Student: The target is a DUF1801 domain-containing protein from an unclassified Arthrobacter.

Target sequence: MADYNRHREVDAYLEVLPDWQHAIGEQLRDLIHEAEPEIVETIKRRTQPYFVLDGNVCALLAAKDHINLFLYDGAIVPDPDNIITSGHENKTARTITFHQHDLIPRAPLTAMLRQIAANNRAGGWRKIKGAG

Starting binder sequence: MKNKNMNPYQYEQIKKKFRNVKSKAGKDLLRELYEMYEEGNSKEEKAKVIYEYEEEKAEDEDEREELMDLEMVFNTFGDDIFEVLSEVLKE

In silico complex, binder last:
Amino acid sequence: MADYNRHREVDAYLEVLPDWQHAIGEQLRDLIHEAEPEIVETIKRRTQPYFVLDGNVCALLAAKDHINLFLYDGAIVPDPDNIITSGHENKTARTITFHQHDLIPRAPLTAMLRQIAANNRAGGWRKIKGAG
Amino acid sequence: MKNKNMNPYQYEQIKKKFRNVKSKAGKDLLRELYEMYEEGNSKEEKAKVIYEYEEEKAEDEDEREELMDLEMVFNTFGDDIFEVLSEVLKE
Repeated sequence: MADYNRHREVDAYLEVLPDWQHAIGEQLRDLIHEAEPEIVETIKRRTQPYFVLDGNVCALLAAKDHINLFLYDGAIVPDPDNIITSGHENKTARTITFHQHDLIPRAPLTAMLRQIAANNRAGGWRKIKGAG
Repeated sequence: MKNKNMNPYQYEQIKKKFRNVKSKAGKDLLRELYEMYEEGNSKEEKAKVIYEYEEEKAEDEDEREELMDLEMVFNTFGDDIFEVLSEVLKE
């Protein structure tokens, strides 16, 4: 099997993208499940891939010349390698933008995804942010 | 300005997203962003308004998620969304 349960509509979303975005999307998809095997794929807002564990972890949205990974509650997660590309003034969400030929920063992204999932299991960002 | 970051398929998907905004806060946000775009406000000024809606206008988590989805769309497509939005708002 794929090492995780693949959602058919996530497959469909990625399959209609240009090859380079499809490849980045599949690599991100694999990394997300590697970071936390209990993450579940779903479709929200009709067609958009979301990755969830006790709340949203991240989502994918492709434009013509880039694909974005939207990190829910990424603001309270350490980013020592500075892989976040935008959203720094938002109190909760962060975005990583991938263009053609960009490499996925696998180790630091895995660490961020693990922390977001752990925060969700602990009761979500509101519980953690209130303590800080 | 023509949509340079959307192919026709993406244009239609974003149009459907805007038509399916359900919360009052989400609908109000879209109208406010369109007004700001017409007035020449910067991308940064518009983003700040989105963050304020997420923090101050969402009455529950479902509304917050809808507003965050709109943030994601704006982050991804920038001002290209406003051609789509003008079409939806004229309906």

Tutor: Every structure and outcome here is a computed prediction, not a laboratory measurement.

Student: The first round is p.Lys16Glu/p.Tyr51Ser. In the binder, Lys16 on helix 1 has no steady contact, and Tyr51 on helix 3 rests against target Glu89 and Asn90. Does this improve or worsen binding?

Tutor: It improves predicted binding, and this variant becomes the reference, the design we build on and compare against. Ser51 stays against target Asn90 and hydrogen-bonds to the Lys91 backbone, while Glu16 grazes target Arg46. A small hydroxyl may suit that loop better than a bulky ring, though either mutation could be responsible.

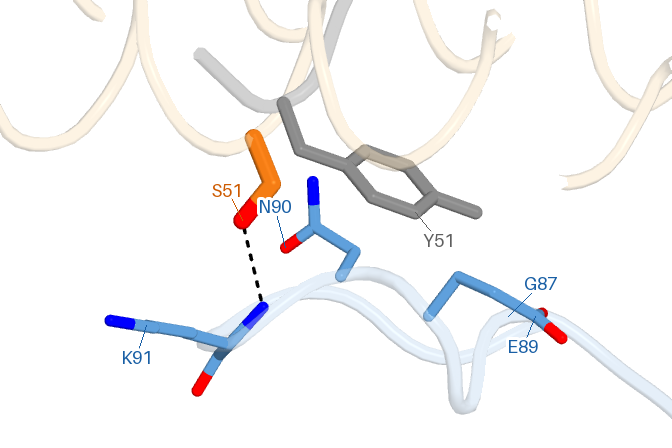
Binder p.Tyr51Ser beside target Glu89, Asn90 and Lys91, with the old side chain gray, the new one orange and target residues blue. These views use one predicted model apiece and draw its polar contacts as dashes; the text follows the consensus of the predictions, so the two can differ.

Student: What does p.Glu54Arg/p.Arg64Gly do to binding? Glu54 on helix 3 hydrogen-bonds to target Asn90, and Arg64 on helix 4 forms a salt bridge with target Asp73.

Tutor: It greatly weakens predicted binding. Arg54 takes over the bridge to target Asp73 and bonds to Thr92, while Gly64 has no steady partner. The relocated bridge may be a poor substitute, and glycine may loosen the helix.

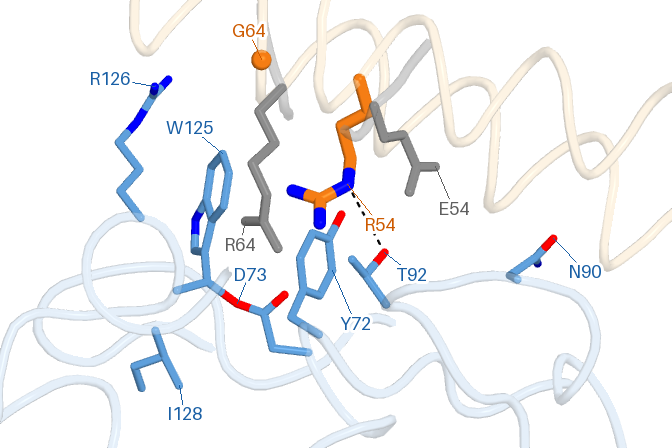
Binder p.Glu54Arg/p.Arg64Gly with target Asp73, Asn90 and Thr92.

Student: In what direction, if any, would p.Met6Gln/p.Glu71Val/p.Thr76His move binding? Loop residue Met6 brushes target Lys64. On helix 4, Glu71 touches target Phe70 and bonds to Asn90, while Thr76 meets target Leu61 and bonds to His66 and Asn68.

Tutor: Sharply downward in the prediction, with no reliable bound arrangement to inspect. Valine cannot make glutamate's hydrogen bond, and histidine may crowd threonine's site, but both explanations are guesses.

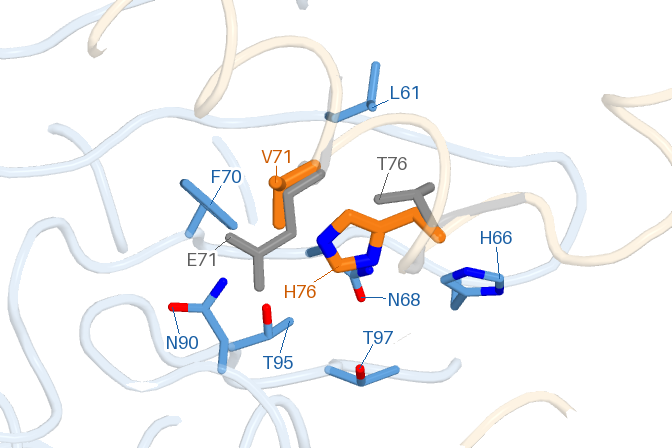
Binder p.Glu71Val/p.Thr76His laid onto the earlier design's pose, with target Leu61, His66, Asn68, Phe70 and Asn90.

Student: Give a verdict on p.Glu55Leu/p.Phe77Gln: tighter, looser or the same? Glu55 on helix 3 pairs with target Lys91, and Phe77 on helix 4 lies against target Leu61 and Ala63.

Tutor: Much looser, as modelled. Leu55 touches target Lys91 and Trp125 without a salt bridge, and Gln77 only skims target Ala63. Taking the ring off a hydrophobic patch plausibly hurts, though its effect is not isolated.

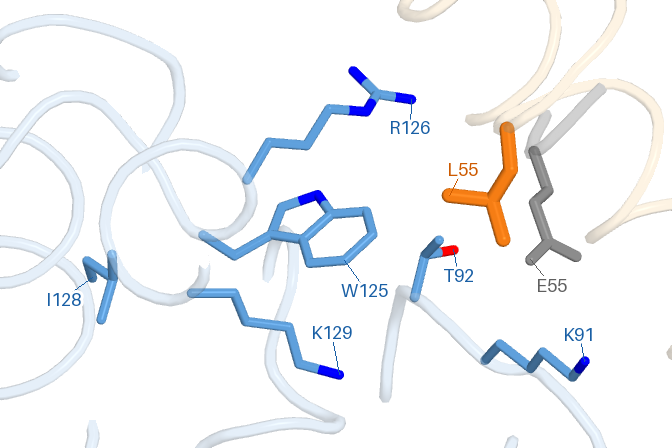
Binder p.Glu55Leu with target Lys91 and Trp125.

Student: How does p.Arg64Ile/p.Glu65Ser compare with the reference in affinity? On helix 4, Arg64 pairs with target Asp73, while Glu65 bridges to target Lys44 and Arg45 and bonds to Asn56.

Tutor: It is predicted to fall far short, and the binder cannot be placed with confidence. Removing both charges probably sacrifices attraction to the target.

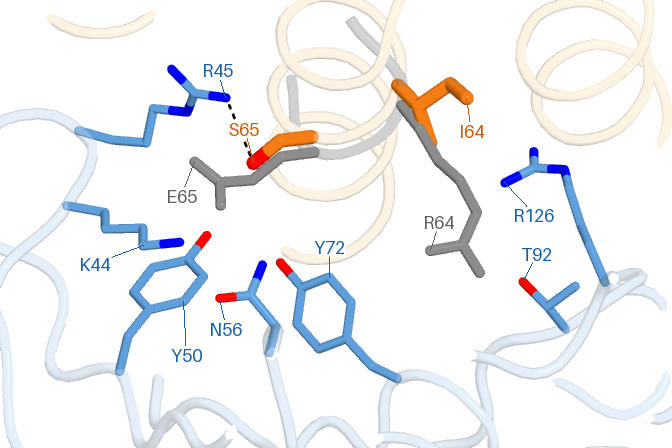
Binder p.Arg64Ile/p.Glu65Ser with target Lys44, Arg45 and Asn56.

Student: Is p.Glu16Tyr/p.Glu54Gln/p.Val73Tyr a better binder than the reference? Glu16 grazes target Arg46, Glu54 bonds to target Asn90, and Val73 on helix 4 just reaches target Leu61.

Tutor: No, they are predicted to be on par, so the reference stays. Tyr16 hydrogen-bonds to target Arg46, Tyr73 to target Gln48, and Gln54 keeps the bond to target Asn90, which apparently needs no charge. Losses elsewhere, including binder Asn75's bond to target Thr95, may offset the gains.

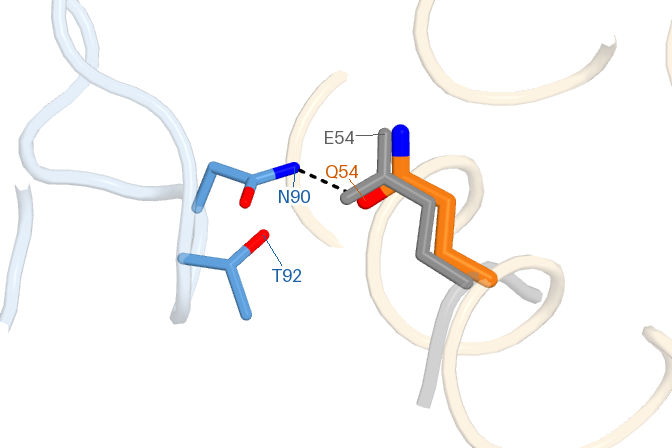
Binder p.Glu54Gln with target Asn90 and Thr92.

Student: Does p.Ser51Val/p.Glu65Ser improve or worsen binding? Ser51 bonds to the backbone of target Lys91, and Glu65 pairs with target Lys44 and Arg45.

Tutor: It severely worsens predicted binding, leaving no trustworthy pose. Valine lacks the hydroxyl, and serine lacks the charge. Both variants carrying Ser65 fare badly, which casts suspicion on it, but each has another mutation.

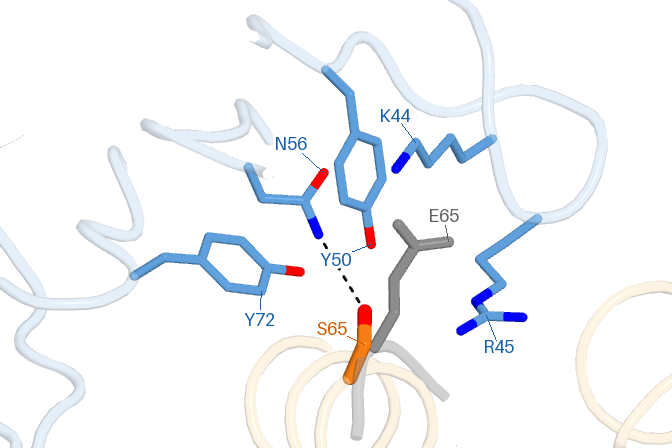
Binder p.Glu65Ser with target Lys44, Arg45 and Asn56.

Student: What does p.Asn20Asp/p.Met68Gly do? Asn20 on helix 1 leans on target Arg46, and Met68 on helix 4 nestles against target Phe70, Tyr72 and Ala93.

Tutor: It weakens computed binding a great deal. Asp20 gains a salt bridge to target Arg46, but Gly68 hardly reaches the aromatic rings. Lost packing and a more flexible helix probably outweigh the new charge pair.

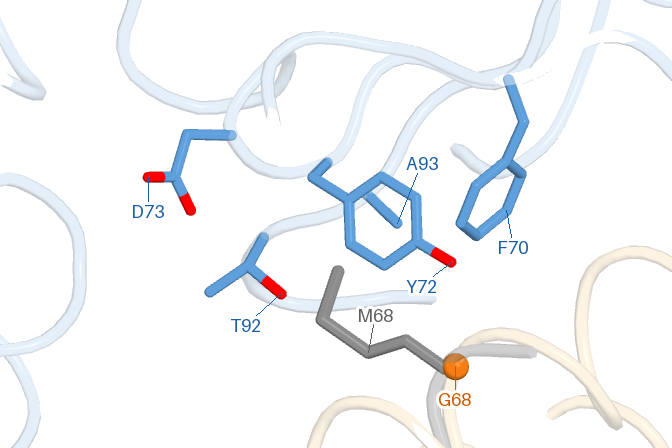
Binder p.Met68Gly with target Phe70, Tyr72 and Ala93.

Student: Which way, if any, would p.Gln10Asn/p.Lys17Phe/p.Asp62Glu move binding? On helix 1, Gln10 bonds to the target's Ala62 backbone and touches Ala63, while Lys17 bonds to the target's Arg45 backbone. Asp62 on helix 4 forms a salt bridge with that arginine.

Tutor: Upward, by prediction, and all three mutations enter the reference. Asn10 keeps the backbone bond, Phe17 lies against target Arg45, and Glu62 has no steady contact. Binder Glu54 and Met68 gain packing against target Thr92, while Glu65 loses its bridge to target Arg45. A ring against arginine may repay the lost salt bridges, but no single mutation can take the credit.

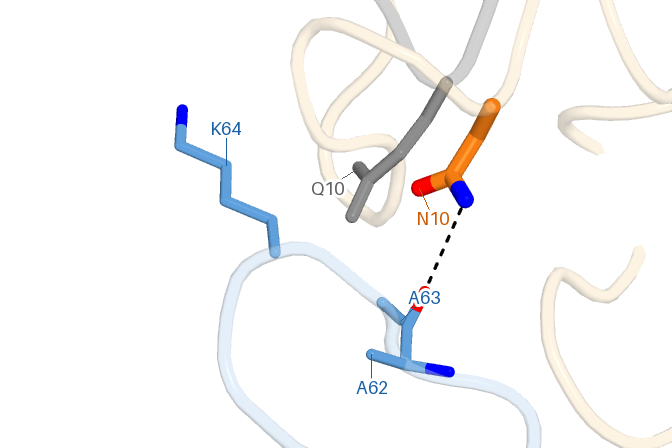
Binder p.Gln10Asn with target Ala62, Ala63 and Lys64.

Student: Tighter, looser or the same for p.Glu44Lys/p.Ser51Asp/p.Glu55Met? Along helix 3, Glu44 sits near the like-charged target Glu89, Ser51 bonds to target Lys91's backbone, and Glu55 pairs with that lysine's charge.

Tutor: About the same, as modelled. Lys44 has no steady partner, Asp51 bonds to target Asn90 and Lys91, and Met55 rests on that lysine. Relief from repulsion may balance the lost salt bridge and hydrogen bonds lost elsewhere.

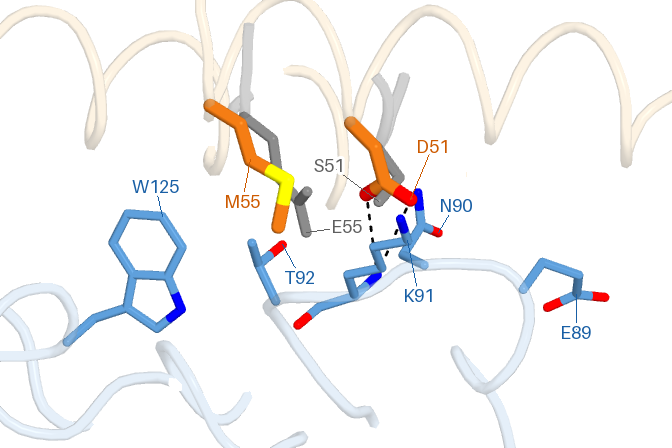
Binder p.Ser51Asp/p.Glu55Met with target Asn90 and Lys91.

Student: How does p.Asn7Thr/p.Glu71Gln compare with the reference? Loop residue Asn7 bonds to the target's Ala62 backbone, and Glu71 to target Asn90 and Thr92.

Tutor: Its predicted affinity matches closely. Thr7 touches target Lys64, and Gln71 lies against target Phe70 and Asn90. The old hydrogen bonds seem dispensable when similarly sized polar residues maintain contact.

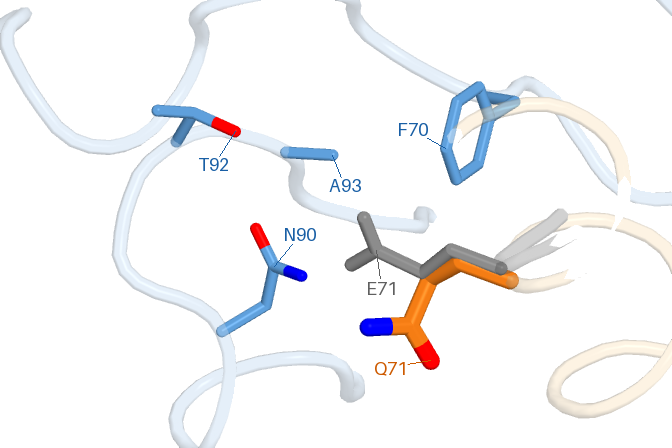
Binder p.Glu71Gln with target Phe70, Asn90 and Thr92.

Student: Is p.Glu71Gln/p.Asn75Glu a better binder? Glu71 bonds to target Asn90 and Thr92, and its helix 4 neighbour Asn75 to target Ser86 and Thr95.

Tutor: No, they come out level in the prediction. Gln71 bonds to target Asn90 and Glu75 to target Ser86, perhaps preserving enough of the polar network.

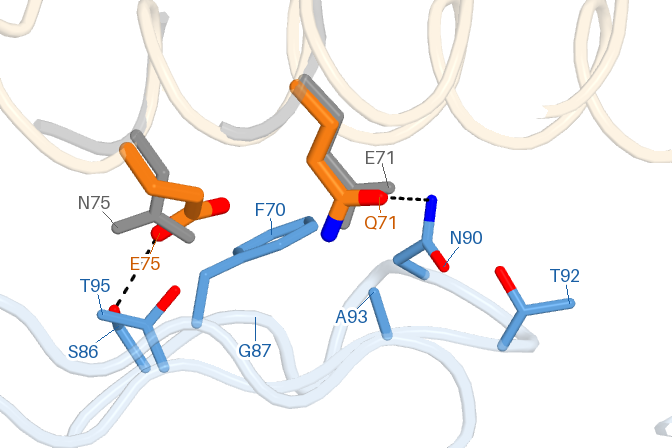
Binder p.Glu71Gln/p.Asn75Glu with target Ser86, Asn90 and Thr95.

Student: Does p.Asp69Phe/p.Asn75Glu improve or worsen binding? Asp69 on helix 4 touches target Arg45 and bonds to Tyr50 and Tyr72, while Asn75 bonds to target Ser86 and Thr95.

Tutor: Neither; the prediction looks neutral. Phe69 rests against target Arg45, and Glu75 keeps the bond to target Ser86. Packing by the ring may compensate for the missing bonds to the tyrosines.

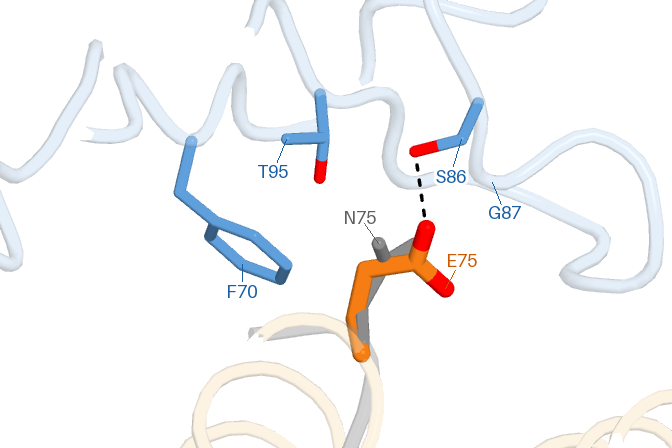
Binder p.Asn75Glu with target Ser86 and Thr95.

Student: What does p.Asp60Thr/p.Glu71Gln/p.Asn75Lys do? Loop residue Asp60 has no steady contact, Glu71 bonds to target Asn90 and Thr92, and Asn75 to target Ser86 and Thr95.

Tutor: Nothing notable; predicted binding holds steady. Thr60 stays unengaged, Gln71 bonds to target Asn90, and Lys75 forms a salt bridge with target Glu89. Position 75 seems to accept either charge, perhaps because each finds a partner.

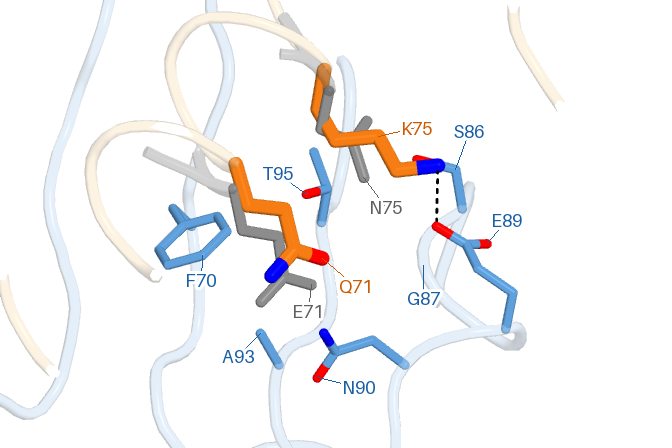
Binder p.Glu71Gln/p.Asn75Lys with target Ser86, Glu89 and Asn90.

Student: In what direction would p.Asn5Asp/p.Phe17Trp/p.Met68Glu move binding? Loop residue Asn5 bonds backbone to backbone with target Lys64, Phe17 lies on target Arg45, and Met68 touches target Tyr72, Asp73, Thr92 and Ala93.

Tutor: Computed binding stays put. Asp5 keeps the backbone bond, Trp17 covers target Arg45 and Gln48, and Glu68 still meets target Tyr72. Given glycine's poor showing, reach at position 68 may matter more than hydrophobicity.

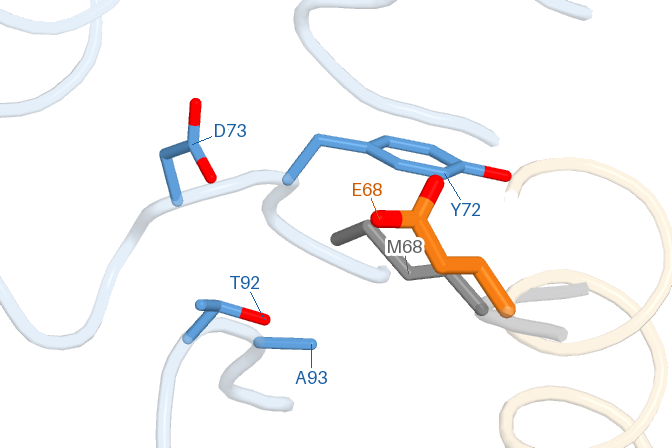
Binder p.Met68Glu with target Tyr72, Asp73, Thr92 and Ala93.

Student: What is the verdict on p.Asn5Thr/p.Asn10Ile/p.Glu44Asn? Asn5 and Asn10 bond to the target backbone at Lys64 and Ala62 respectively, and Glu44 sits against target Glu89.

Tutor: The same binding is expected. Thr5 retains its bond, which uses only backbone atoms, Ile10 touches target Ala63, and Asn44 brushes target Glu89. New packing and less repulsion may make up for the bond lost at position 10.

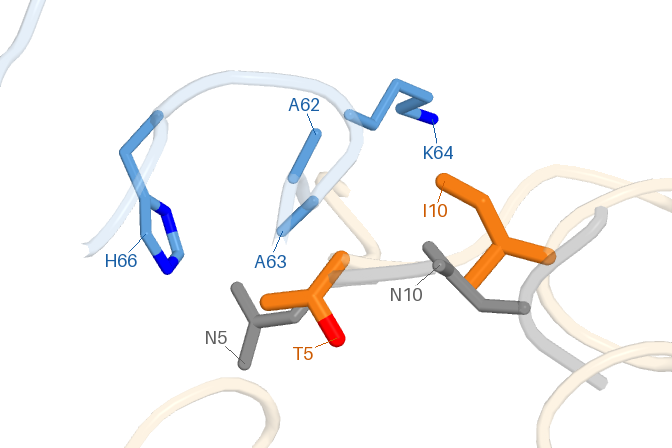
Binder p.Asn5Thr/p.Asn10Ile with target Ala62, Ala63 and Lys64.

Student: How does p.Asn7Ile/p.Asp69Val compare in affinity? Asn7 bonds to the target's Ala62 backbone, and Asp69 to target Tyr50 and Tyr72.

Tutor: It falls far short of the reference in the prediction, with no dependable pose. Lost hydrogen bonds alone hardly explain that, since Thr7 and Phe69 are tolerated. Valine may be too short or too poor a helix former, or position 7 may need polarity.

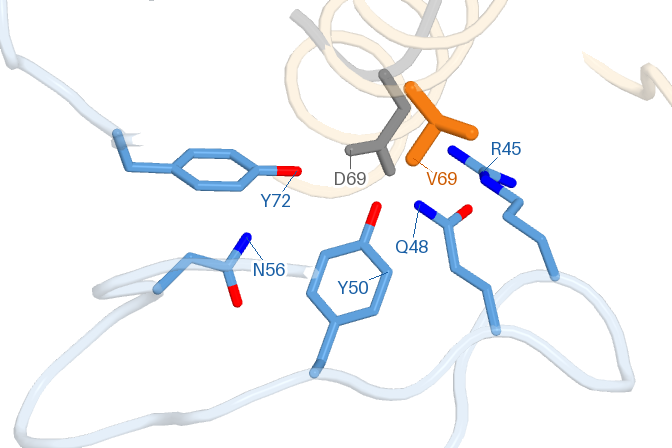
Binder p.Asp69Val with target Arg45, Tyr50 and Tyr72.

Student: Is p.Tyr9Lys/p.Asn10Gln/p.Glu54Ile a better binder? Tyr9 on helix 1 rests on target Val16, Asn10 bonds to target Ala62, and Glu54 to target Thr92.

Tutor: No, it is predicted to be poorer. Lys9 loses the contact, Gln10 keeps the backbone bond, and Ile54 touches target Thr92 without bonding. Losing the ring or the polar group at position 54 could explain it, though the return to Gln10 may contribute.

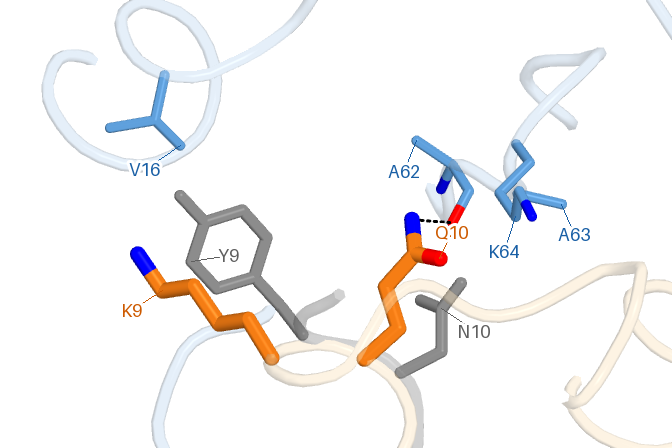
Binder p.Tyr9Lys/p.Asn10Gln with target Val16, Ala62 and Ala63.

Student: Which design is best overall?

Tutor: The reference from round nine, carrying p.Gln10Asn/p.Lys16Glu/p.Lys17Phe/p.Tyr51Ser/p.Asp62Glu. Its predicted binding is far better than the starting design's, and its interface is modelled with confidence.

Its sequence is: MKNKNMNPYNYEQIKEFFRNVKSKAGKDLLRELYEMYEEGNSKEEKAKVISEYEEEKAEDEEEREELMDLEMVFNTFGDDIFEVLSEVLKE

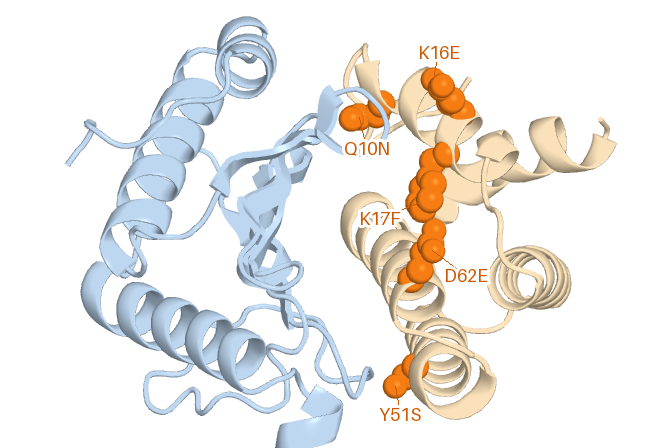
The whole final complex, with the target pale blue, the binder pale orange and side chains that differ from the start as orange spheres.

Student: What does this target want from a binder?

Tutor: The predictions favor a helix 4 that lays substantial side chains across the target's strands and adjoining loops: Met68 against target Tyr72, Met72 against target Leu61 and Phe70, and Phe77 against target Leu61 and Ala63. Polar contacts flank them, with Arg64 pairing with target Asp73 and Thr76 bonding to target Asn68. Binder position 71 accepts glutamate or glutamine, and position 75 asparagine or either charge.

On helix 3, they favor Ser51 and a hydrogen-bonding residue at position 54, facing the target loop from Asn90 to Thr92. On helix 1, they favor aromatic rings at positions 9 and 17, against target Val16 and Arg45 respectively, with Glu16 beside target Arg46.

They discourage glycine at binder positions 64 and 68, isoleucine at 7 and 64, valine at 51, 69 and 71, histidine at 76 and glutamine at 77. Ser65 is also suspect, although Glu65 has no steady contact in the best design. All these mutations come in combinations, so each preference is an inference.